Minibinder design against acyl carrier protein

The target is acyl carrier protein from Methylobacterium.

Target sequence: MTPPTSTSSRSDRGAVEAAARATFARLVETWGRPDLENPGPEDDVYERLDSFAVVELLLETESEIERTVGRYVPLANESILDSTKSPLRRFQGWIDYVAETVEHG

Starting minibinder sequence: SPDIELADSLRRDVEAALANPGATVEELRDAVQIVLYYIIMAARRRGSEPFGRLKRLLKRARRGEVKDAAGFRAVLRELLEIIREFRAEVIRQQ

Co-folded model of the target and the binder:
Amino acid sequence: MTPPTSTSSRSDRGAVEAAARATFARLVETWGRPDLENPGPEDDVYERLDSFAVVELLLETESEIERTVGRYVPLANESILDSTKSPLRRFQGWIDYVAETVEHG
Amino acid sequence: SPDIELADSLRRDVEAALANPGATVEELRDAVQIVLYYIIMAARRRGSEPFGRLKRLLKRARRGEVKDAAGFRAVLRELLEIIREFRAEVIRQQ
Repeated sequence: MTPPTSTSSRSDRGAVEAAARATFARLVETWGRPDLENPGPEDDVYERLDSFAVVELLLETESEIERTVGRYVPLANESILDSTKSPLRRFQGWIDYVAETVEHG
Repeated sequence: SPDIELADSLRRDVEAALANPGATVEELRDAVQIVLYYIIMAARRRGSEPFGRLKRLLKRARRGEVKDAAGFRAVLRELLEIIREFRAEVIRQQ
């Protein structure tokens, strides 16, 4: 018998990050915003999204995460709308925020 | 109830914005963004009846169909109705 080789928590984080990235990519396409395709990890997404796009991103990301992990994880946070503190100020920061919220939620 | 408290807070924010005849387009847009953000997430969390209306309202705003003060005031009035319906629904479920 081989020992267990991986942990579900590492698989879950990777799947969550992939879901968040896929959601963003799908929304960029739906929005017709090719300027936002394939953002670099340090790209300031908050600066380039209009007010309502942030709401849509949060809503769709929550939906995709729920499908991915099989439970509702609330992602809403006052910091997301804060021009200074938003995790969307760095694209990798957004991905990390989602993954960390799922891990702690 | 946190959802009742949220609904009451959002209602007050909408009423305050509508009561200010000097509000700029940007102030009205910001009020819409904040209220829509919290009410749509609350409606989603509860599986609330108005969630579909809120998604359609969000899409209208995203498509640039709302771009002046009159338009944002119309959205705020629609949000006020939705907040009242959400609140009533929460009360019925208690």

All structures and outcomes here are computational predictions, with no experimental measurements behind them.

Round 1 applies Leu58Asp + Arg62Lys to helix 3 of the binder, and the result ranks lower than the starting design, which remains the current lead. Binder Leu58 lies against target Phe52, Val55 and Glu56, while Arg62 forms salt bridges with target Asp50 and Glu56. The aspartate hydrogen-bonds to target Ser51 but brings negative charge near Asp50, the lysine loses the bridges, and the binder shifts. Either change could be responsible.

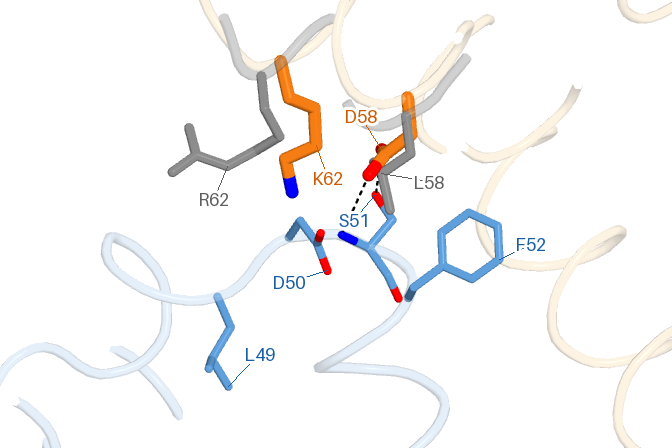
Leu58Asp + Arg62Lys, with the old binder laid onto the new pose, old side chains in gray, new ones in orange and target Leu49, Asp50, Ser51 and Phe52 in blue. Each close-up shows one of several predicted models, with close polar atoms joined by dashes; the text follows the consensus of the predictions, so the two can differ.

In round 2, Tyr38Trp + Arg44Phe on helix 2 ranks far lower. Binder Tyr38 only grazes the target, whereas Arg44 hydrogen-bonds to target Ser63 and pairs with target Glu66. Phenylalanine can do neither, a plausible cost, but the variant cannot be placed reliably enough to read its contacts.

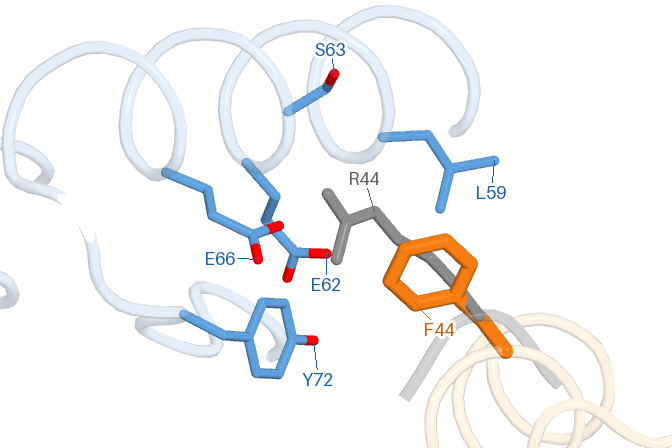
Arg44Phe with target Leu59, Glu62, Ser63, Glu66 and Tyr72.

Round 3 tries Met41Thr, which ranks far higher and becomes the current lead. The methionine, on helix 2, presses against target Leu58, Leu59, Glu62 and Ala76. The smaller threonine makes only glancing contact, and binder Arg44 gains a hydrogen bond to the backbone of target Leu59. Methionine may crowd this spot, so that shortening it lets its neighbors settle.

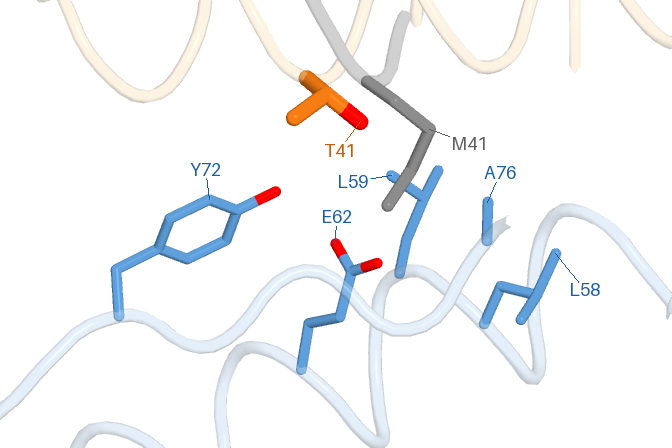
Met41Thr with target Leu58, Leu59, Glu62, Tyr72 and Ala76.

Tyr38Asp + Arg62Asn, in round 4, ranks far lower than the current lead. Binder Asn62 hydrogen-bonds to target Glu56 but gives up arginine's salt bridges and its contact with target Trp31. Binder Asp38 finds no lasting partner. Both changes make the binder more negative, which probably suits this acidic surface poorly.

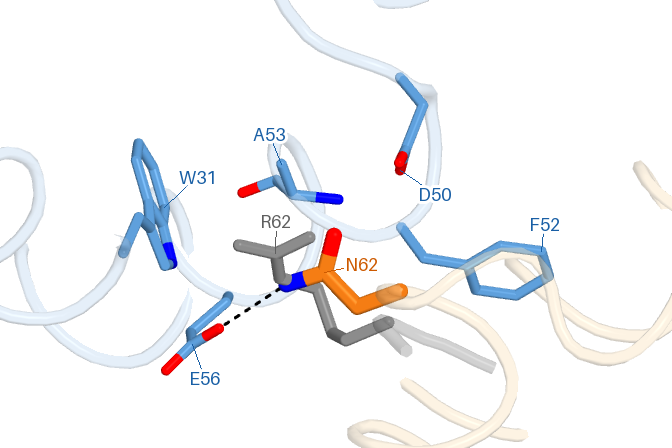
Arg62Asn with target Trp31, Asp50, Phe52, Ala53 and Glu56.

With Gln33His + Leu58Gly, the round 5 design ranks far lower. Its position on the target is uncertain, leaving only the old contacts as clues. Binder Gln33, on helix 2, hydrogen-bonds to the backbone of target Ser51, which histidine may not reproduce. Glycine removes a side chain that covers target Phe52 and may also destabilize helix 3.

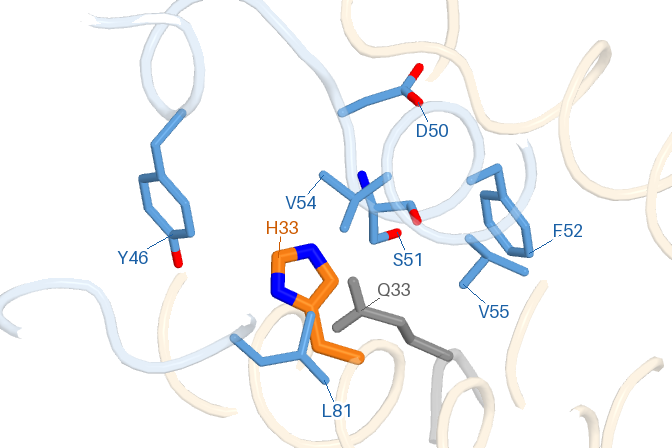
Gln33His with target residues including Ser51, Phe52, Val55 and Leu81.

Round 6 brings Ile40Tyr + Ala61Leu. The pair ranks higher and joins Thr41 in the current lead. On helix 2, Tyr40 keeps isoleucine's contact with target Leu59 and adds a hydrogen bond to target Glu60. On helix 3, Leu61 offers target Phe52 more nonpolar surface than alanine does. Either could account for the gain, which comes even as binder Gln33 loses contacts with target Ser51 and Leu81.

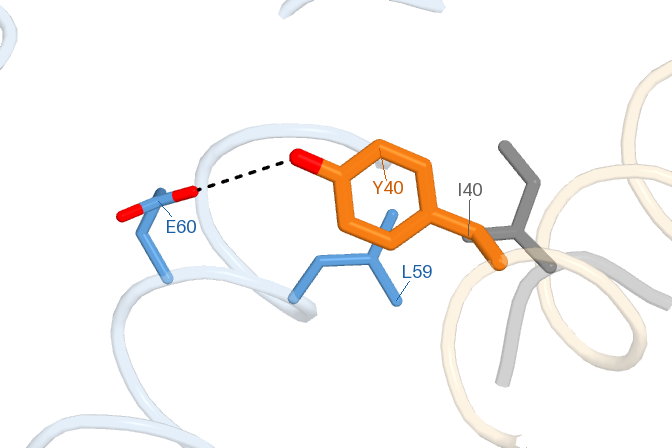
Ile40Tyr with target Leu59 and Glu60.

In round 7, Tyr37His + Arg44Met ranks far lower. Like the tyrosine it replaces on helix 2, His37 touches target Leu59 and Ala76 and hydrogen-bonds to target Glu62. Binder Met44, however, loses arginine's hold on target Ser63 and the Leu59 backbone. That is the more visible loss, though the smaller ring at 37 may matter too.

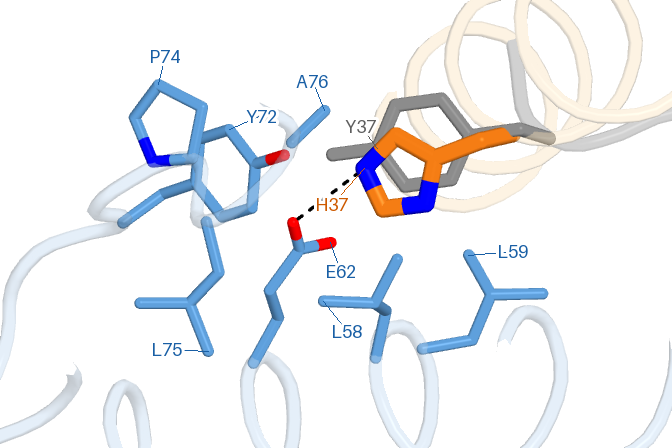
Tyr37His with target residues including Leu58, Leu59, Glu62 and Ala76.

Round 8 combines Tyr40Arg + Arg44Tyr and ranks far lower. Binder Arg40 forms a salt bridge with target Glu62, and Tyr44 hydrogen-bonds to target Glu66. In exchange, position 40 leaves target Leu59 and Glu60, and binder Tyr37 loses its contact with Leu59 and its hydrogen bond to Glu62. The new polar contacts seem to displace a more favorable arrangement.

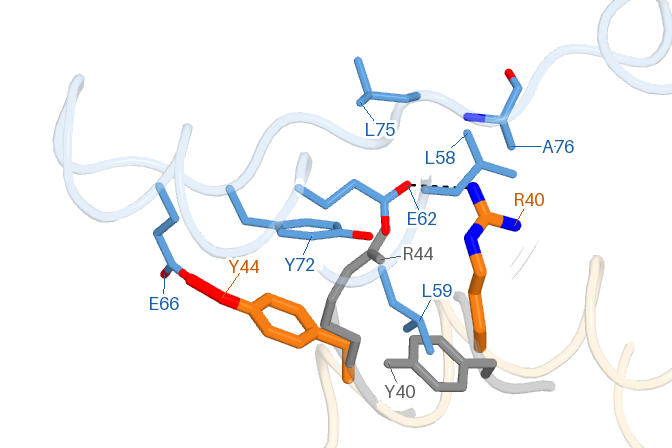
Tyr40Arg + Arg44Tyr, with the old binder laid onto the new pose, near target Leu58, Leu59, Glu62, Glu66 and Tyr72.

Arg29Gln, in round 9, ranks about level with the current lead and is not carried forward. At this helix 2 position, both side chains hydrogen-bond to target Ser51 and rest against target Phe52, which suggests that the positive charge is dispensable here.

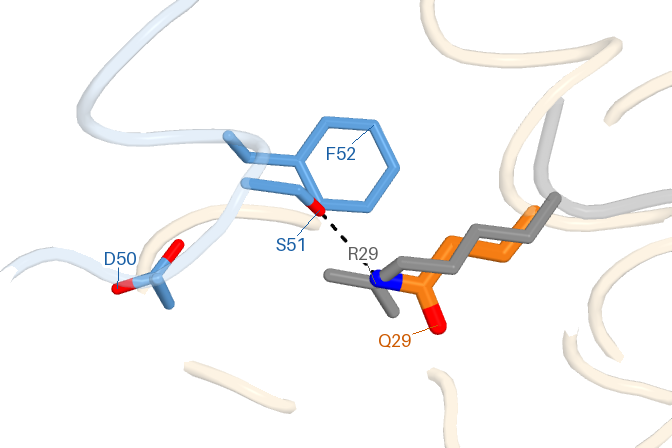
Arg29Gln with target Asp50, Ser51 and Phe52.

Round 10 tests Arg29Gln + Leu61His, and the design ranks lower. Binder His61 still meets target Phe52, but the neighboring Arg62 loses contact with target Phe52 and Ala53, and Gln29 lacks the hydrogen bond to target Ser51. Since Arg29Gln alone is neutral, the likelier cause is a polar ring replacing leucine beside an aromatic side chain.

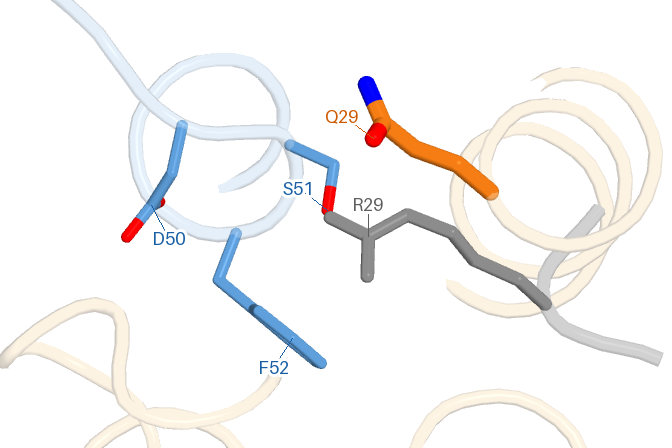
The Arg29Gln change of this pair, with target Asp50, Ser51 and Phe52.

In round 11, Leu61Phe + Arg62Tyr ranks far lower. No trustworthy model of the complex emerges. Tyrosine cannot preserve the salt bridge from binder Arg62 to target Glu56, and adjacent aromatic rings might crowd target Phe52, but both explanations are tentative.

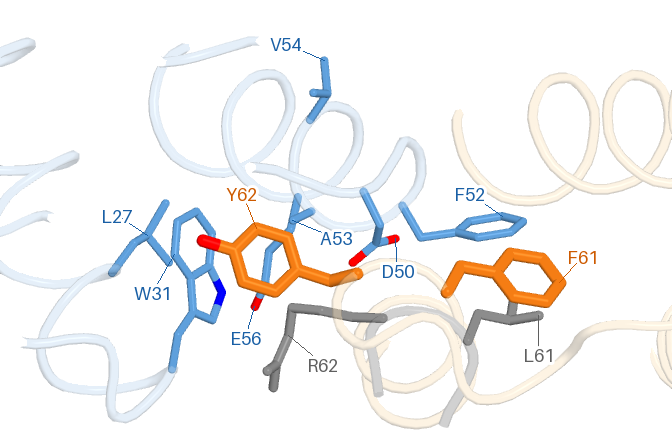
Leu61Phe + Arg62Tyr, with the variant laid onto the earlier design's pose, near target Trp31, Asp50, Phe52, Ala53 and Glu56.

The round 12 change, Leu58Phe, leaves the ranking essentially unchanged, and the current lead keeps its leucine. The ring retains contact with target Phe52 and Glu56 and also reaches target Val55 and Leu59. This position evidently has room for a larger hydrophobic residue, although the wider contact brings no predicted advantage.

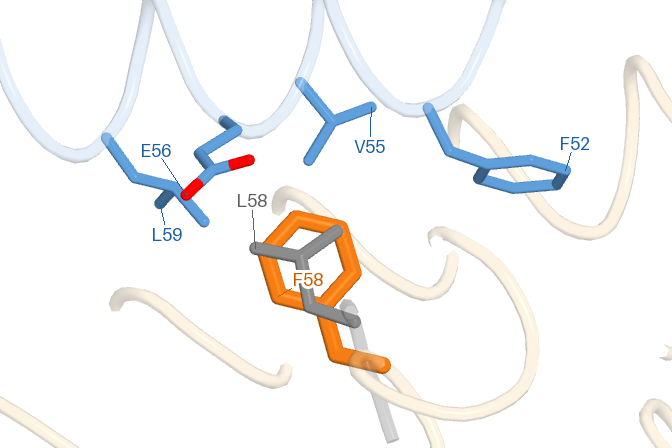
Leu58Phe with target Phe52, Val55, Glu56 and Leu59.

Round 13 makes Arg45Met on helix 2, which ranks lower. Methionine preserves the contact with target Tyr72 but cannot form arginine's salt bridge with target Glu66. Binder Arg44 takes up that bridge while losing its hydrogen bond to the target Leu59 backbone, so one arginine apparently cannot do the work of both.

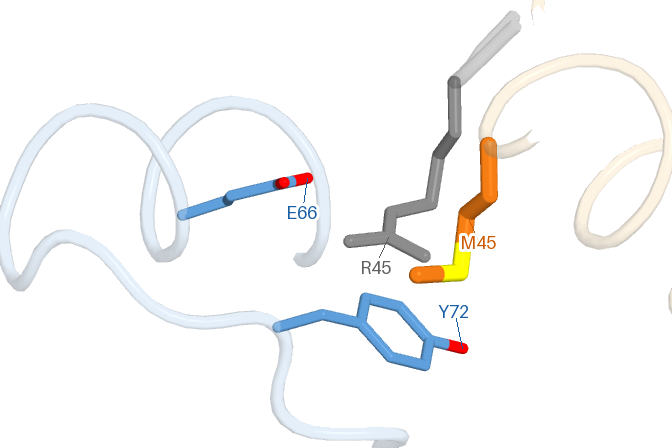
Arg45Met with target Glu66 and Tyr72.

With Leu61Glu in round 14, the design ranks far lower. The glutamate still touches target Phe52 and adds a hydrogen bond to the backbone of target Ser51, but it sits close to target Asp50. Charge repulsion and poorer nonpolar cover for Phe52 probably outweigh the new bond.

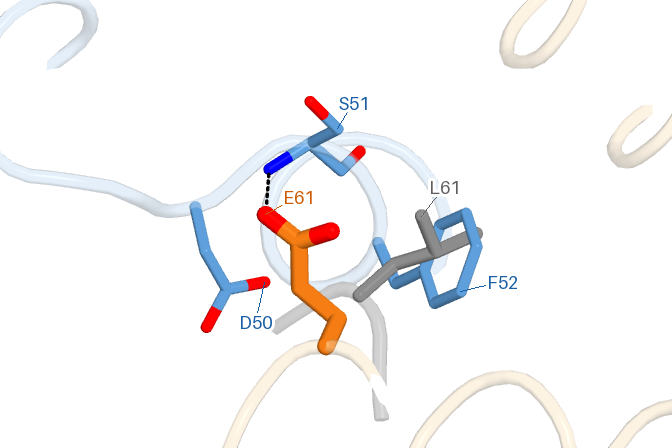
Leu61Glu, with the old binder laid onto the new pose, beside target Asp50, Ser51 and Phe52.

Round 15 pairs Arg29Gln + Leu61Ile and ranks far lower. Both new residues still touch target Phe52, although position 29 loses its hydrogen bond to target Ser51. These modest differences do not explain so large a drop. Given round 9, suspicion falls on isoleucine, whose branch next to the backbone may fit this helical site less well than leucine's shape.

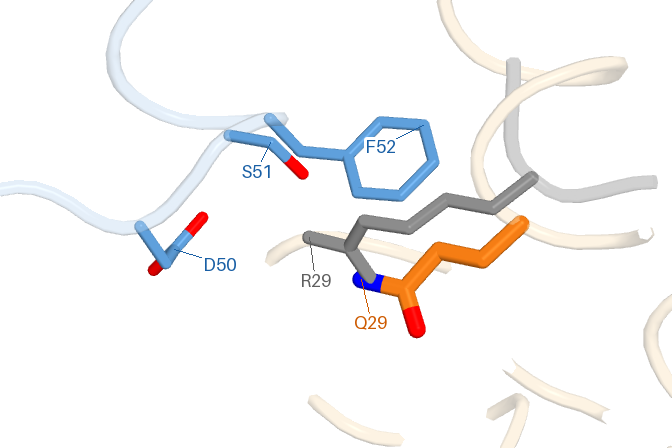
Arg29Gln in this variant, with target Asp50, Ser51 and Phe52.

Arg44His + Phe72Tyr ranks far lower in round 16. The shorter His44 only brushes target Ser63 and loses the hydrogen bond to the target Leu59 backbone. On helix 4, the binder's new Tyr72 still meets target Phe52 but brings a hydroxyl into a largely nonpolar cluster. The effects cannot be separated.

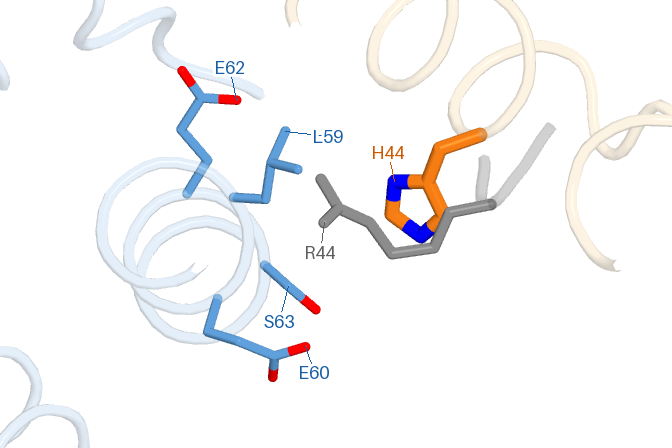
Arg44His with target Leu59, Glu60, Glu62 and Ser63.

Round 17 introduces Leu36Ile on helix 2, and the result ranks lower. Leucine sits against target Phe52, whereas isoleucine merely skims target Phe52, Val55 and Leu59. The side chains are the same size, so the position of the branch appears to matter.

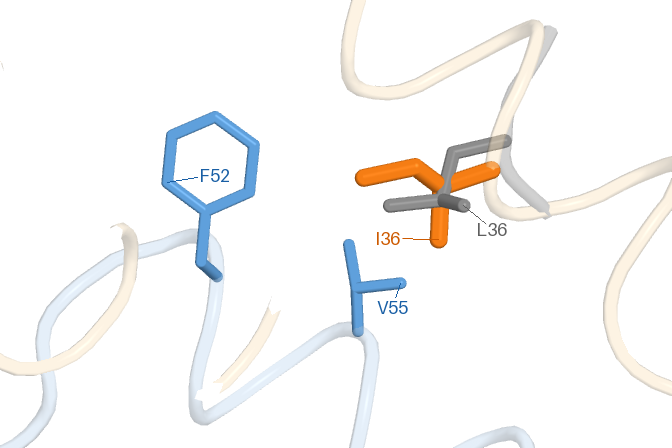
Leu36Ile with target Phe52 and Val55.

In round 18, Tyr37Trp ranks far lower. The larger ring keeps contact with target Ala76 and spreads over target Leu58, Asn77, Glu78 and Leu81, but it abandons target Leu59 and the hydrogen bond to target Glu62. Binder Arg45 also loses its salt bridge with target Glu66. Broader coverage seems a poor substitute for these specific interactions.

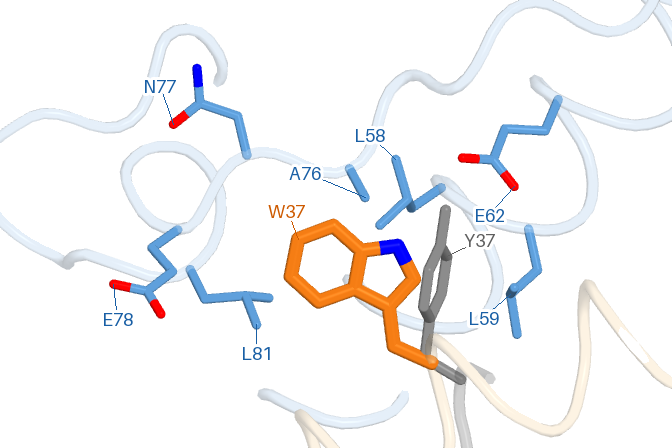
Tyr37Trp with target Leu58, Leu59, Glu62, Ala76, Asn77, Glu78 and Leu81.

Round 19 tries Gln33Met + Tyr38Phe, which ranks higher and becomes the current lead. Binder Met33 trades glutamine's hydrogen bond to target Ser51 for close contact across target Ser51, Phe52, Val55 and Leu81, a mostly nonpolar patch suited to a flexible hydrophobic chain. Binder Arg44 gains a salt bridge with target Glu66 as its bond to the target backbone lapses, and binder Leu36 loses contact with Phe52. Position 38 has no persistent target contact before or after, so Met33 is the likelier contributor, though neither change is tested alone.

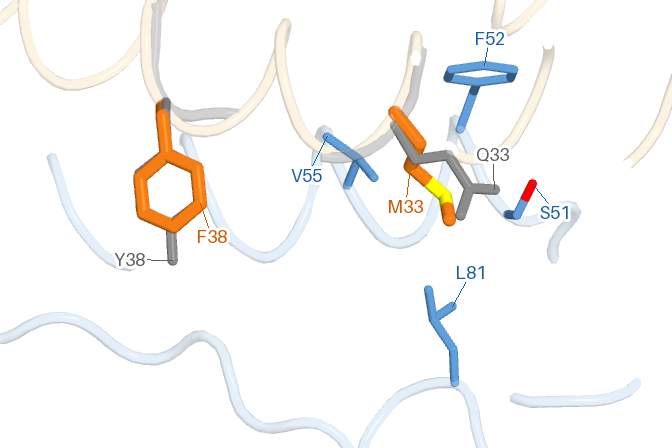
Gln33Met + Tyr38Phe with target Ser51, Phe52, Val55 and Leu81.

The best design overall is that of round 19, carrying Gln33Met + Tyr38Phe + Ile40Tyr + Met41Thr + Ala61Leu. It ranks far higher than the start, and its interface is predicted with confidence.

Final sequence: SPDIELADSLRRDVEAALANPGATVEELRDAVMIVLYFIYTAARRRGSEPFGRLKRLLKRLRRGEVKDAAGFRAVLRELLEIIREFRAEVIRQQ

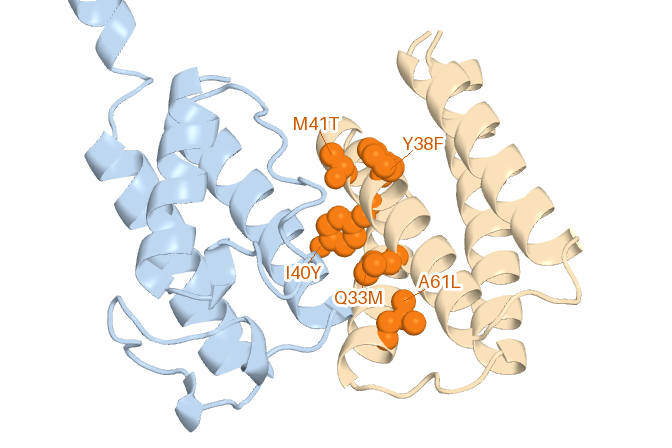
The whole final complex, with the target in pale blue, the binder in pale orange and side chains that differ from the start as orange spheres.

The predictions favor a binder that surrounds target Phe52 with hydrophobic side chains, here Val32, Met33, Leu58, Leu61 and Phe72. Binder position 58 also accepts phenylalanine, and position 29 takes arginine or, as a lone change, glutamine. Along helix 2, Tyr37 and Tyr40 cover target Leu59 while hydrogen-bonding to target Glu62 and Glu60, respectively, and the small threonine at 41 is strongly preferred to methionine. Arginines meet the acidic residues around this patch, with binder Arg44 and Arg45 pairing with target Glu66 and binder Arg62 with target Glu56.

The predictions disfavor acidic residues near target Asp50, methionine at binder position 45, tryptophan at 37, and isoleucine in place of leucine at 36 and probably 61. Every variant that replaces binder Arg44 or Arg62 also ranks lower, although each carries a second change. On this surface, matching shape and charge appears to count for more than adding contacts.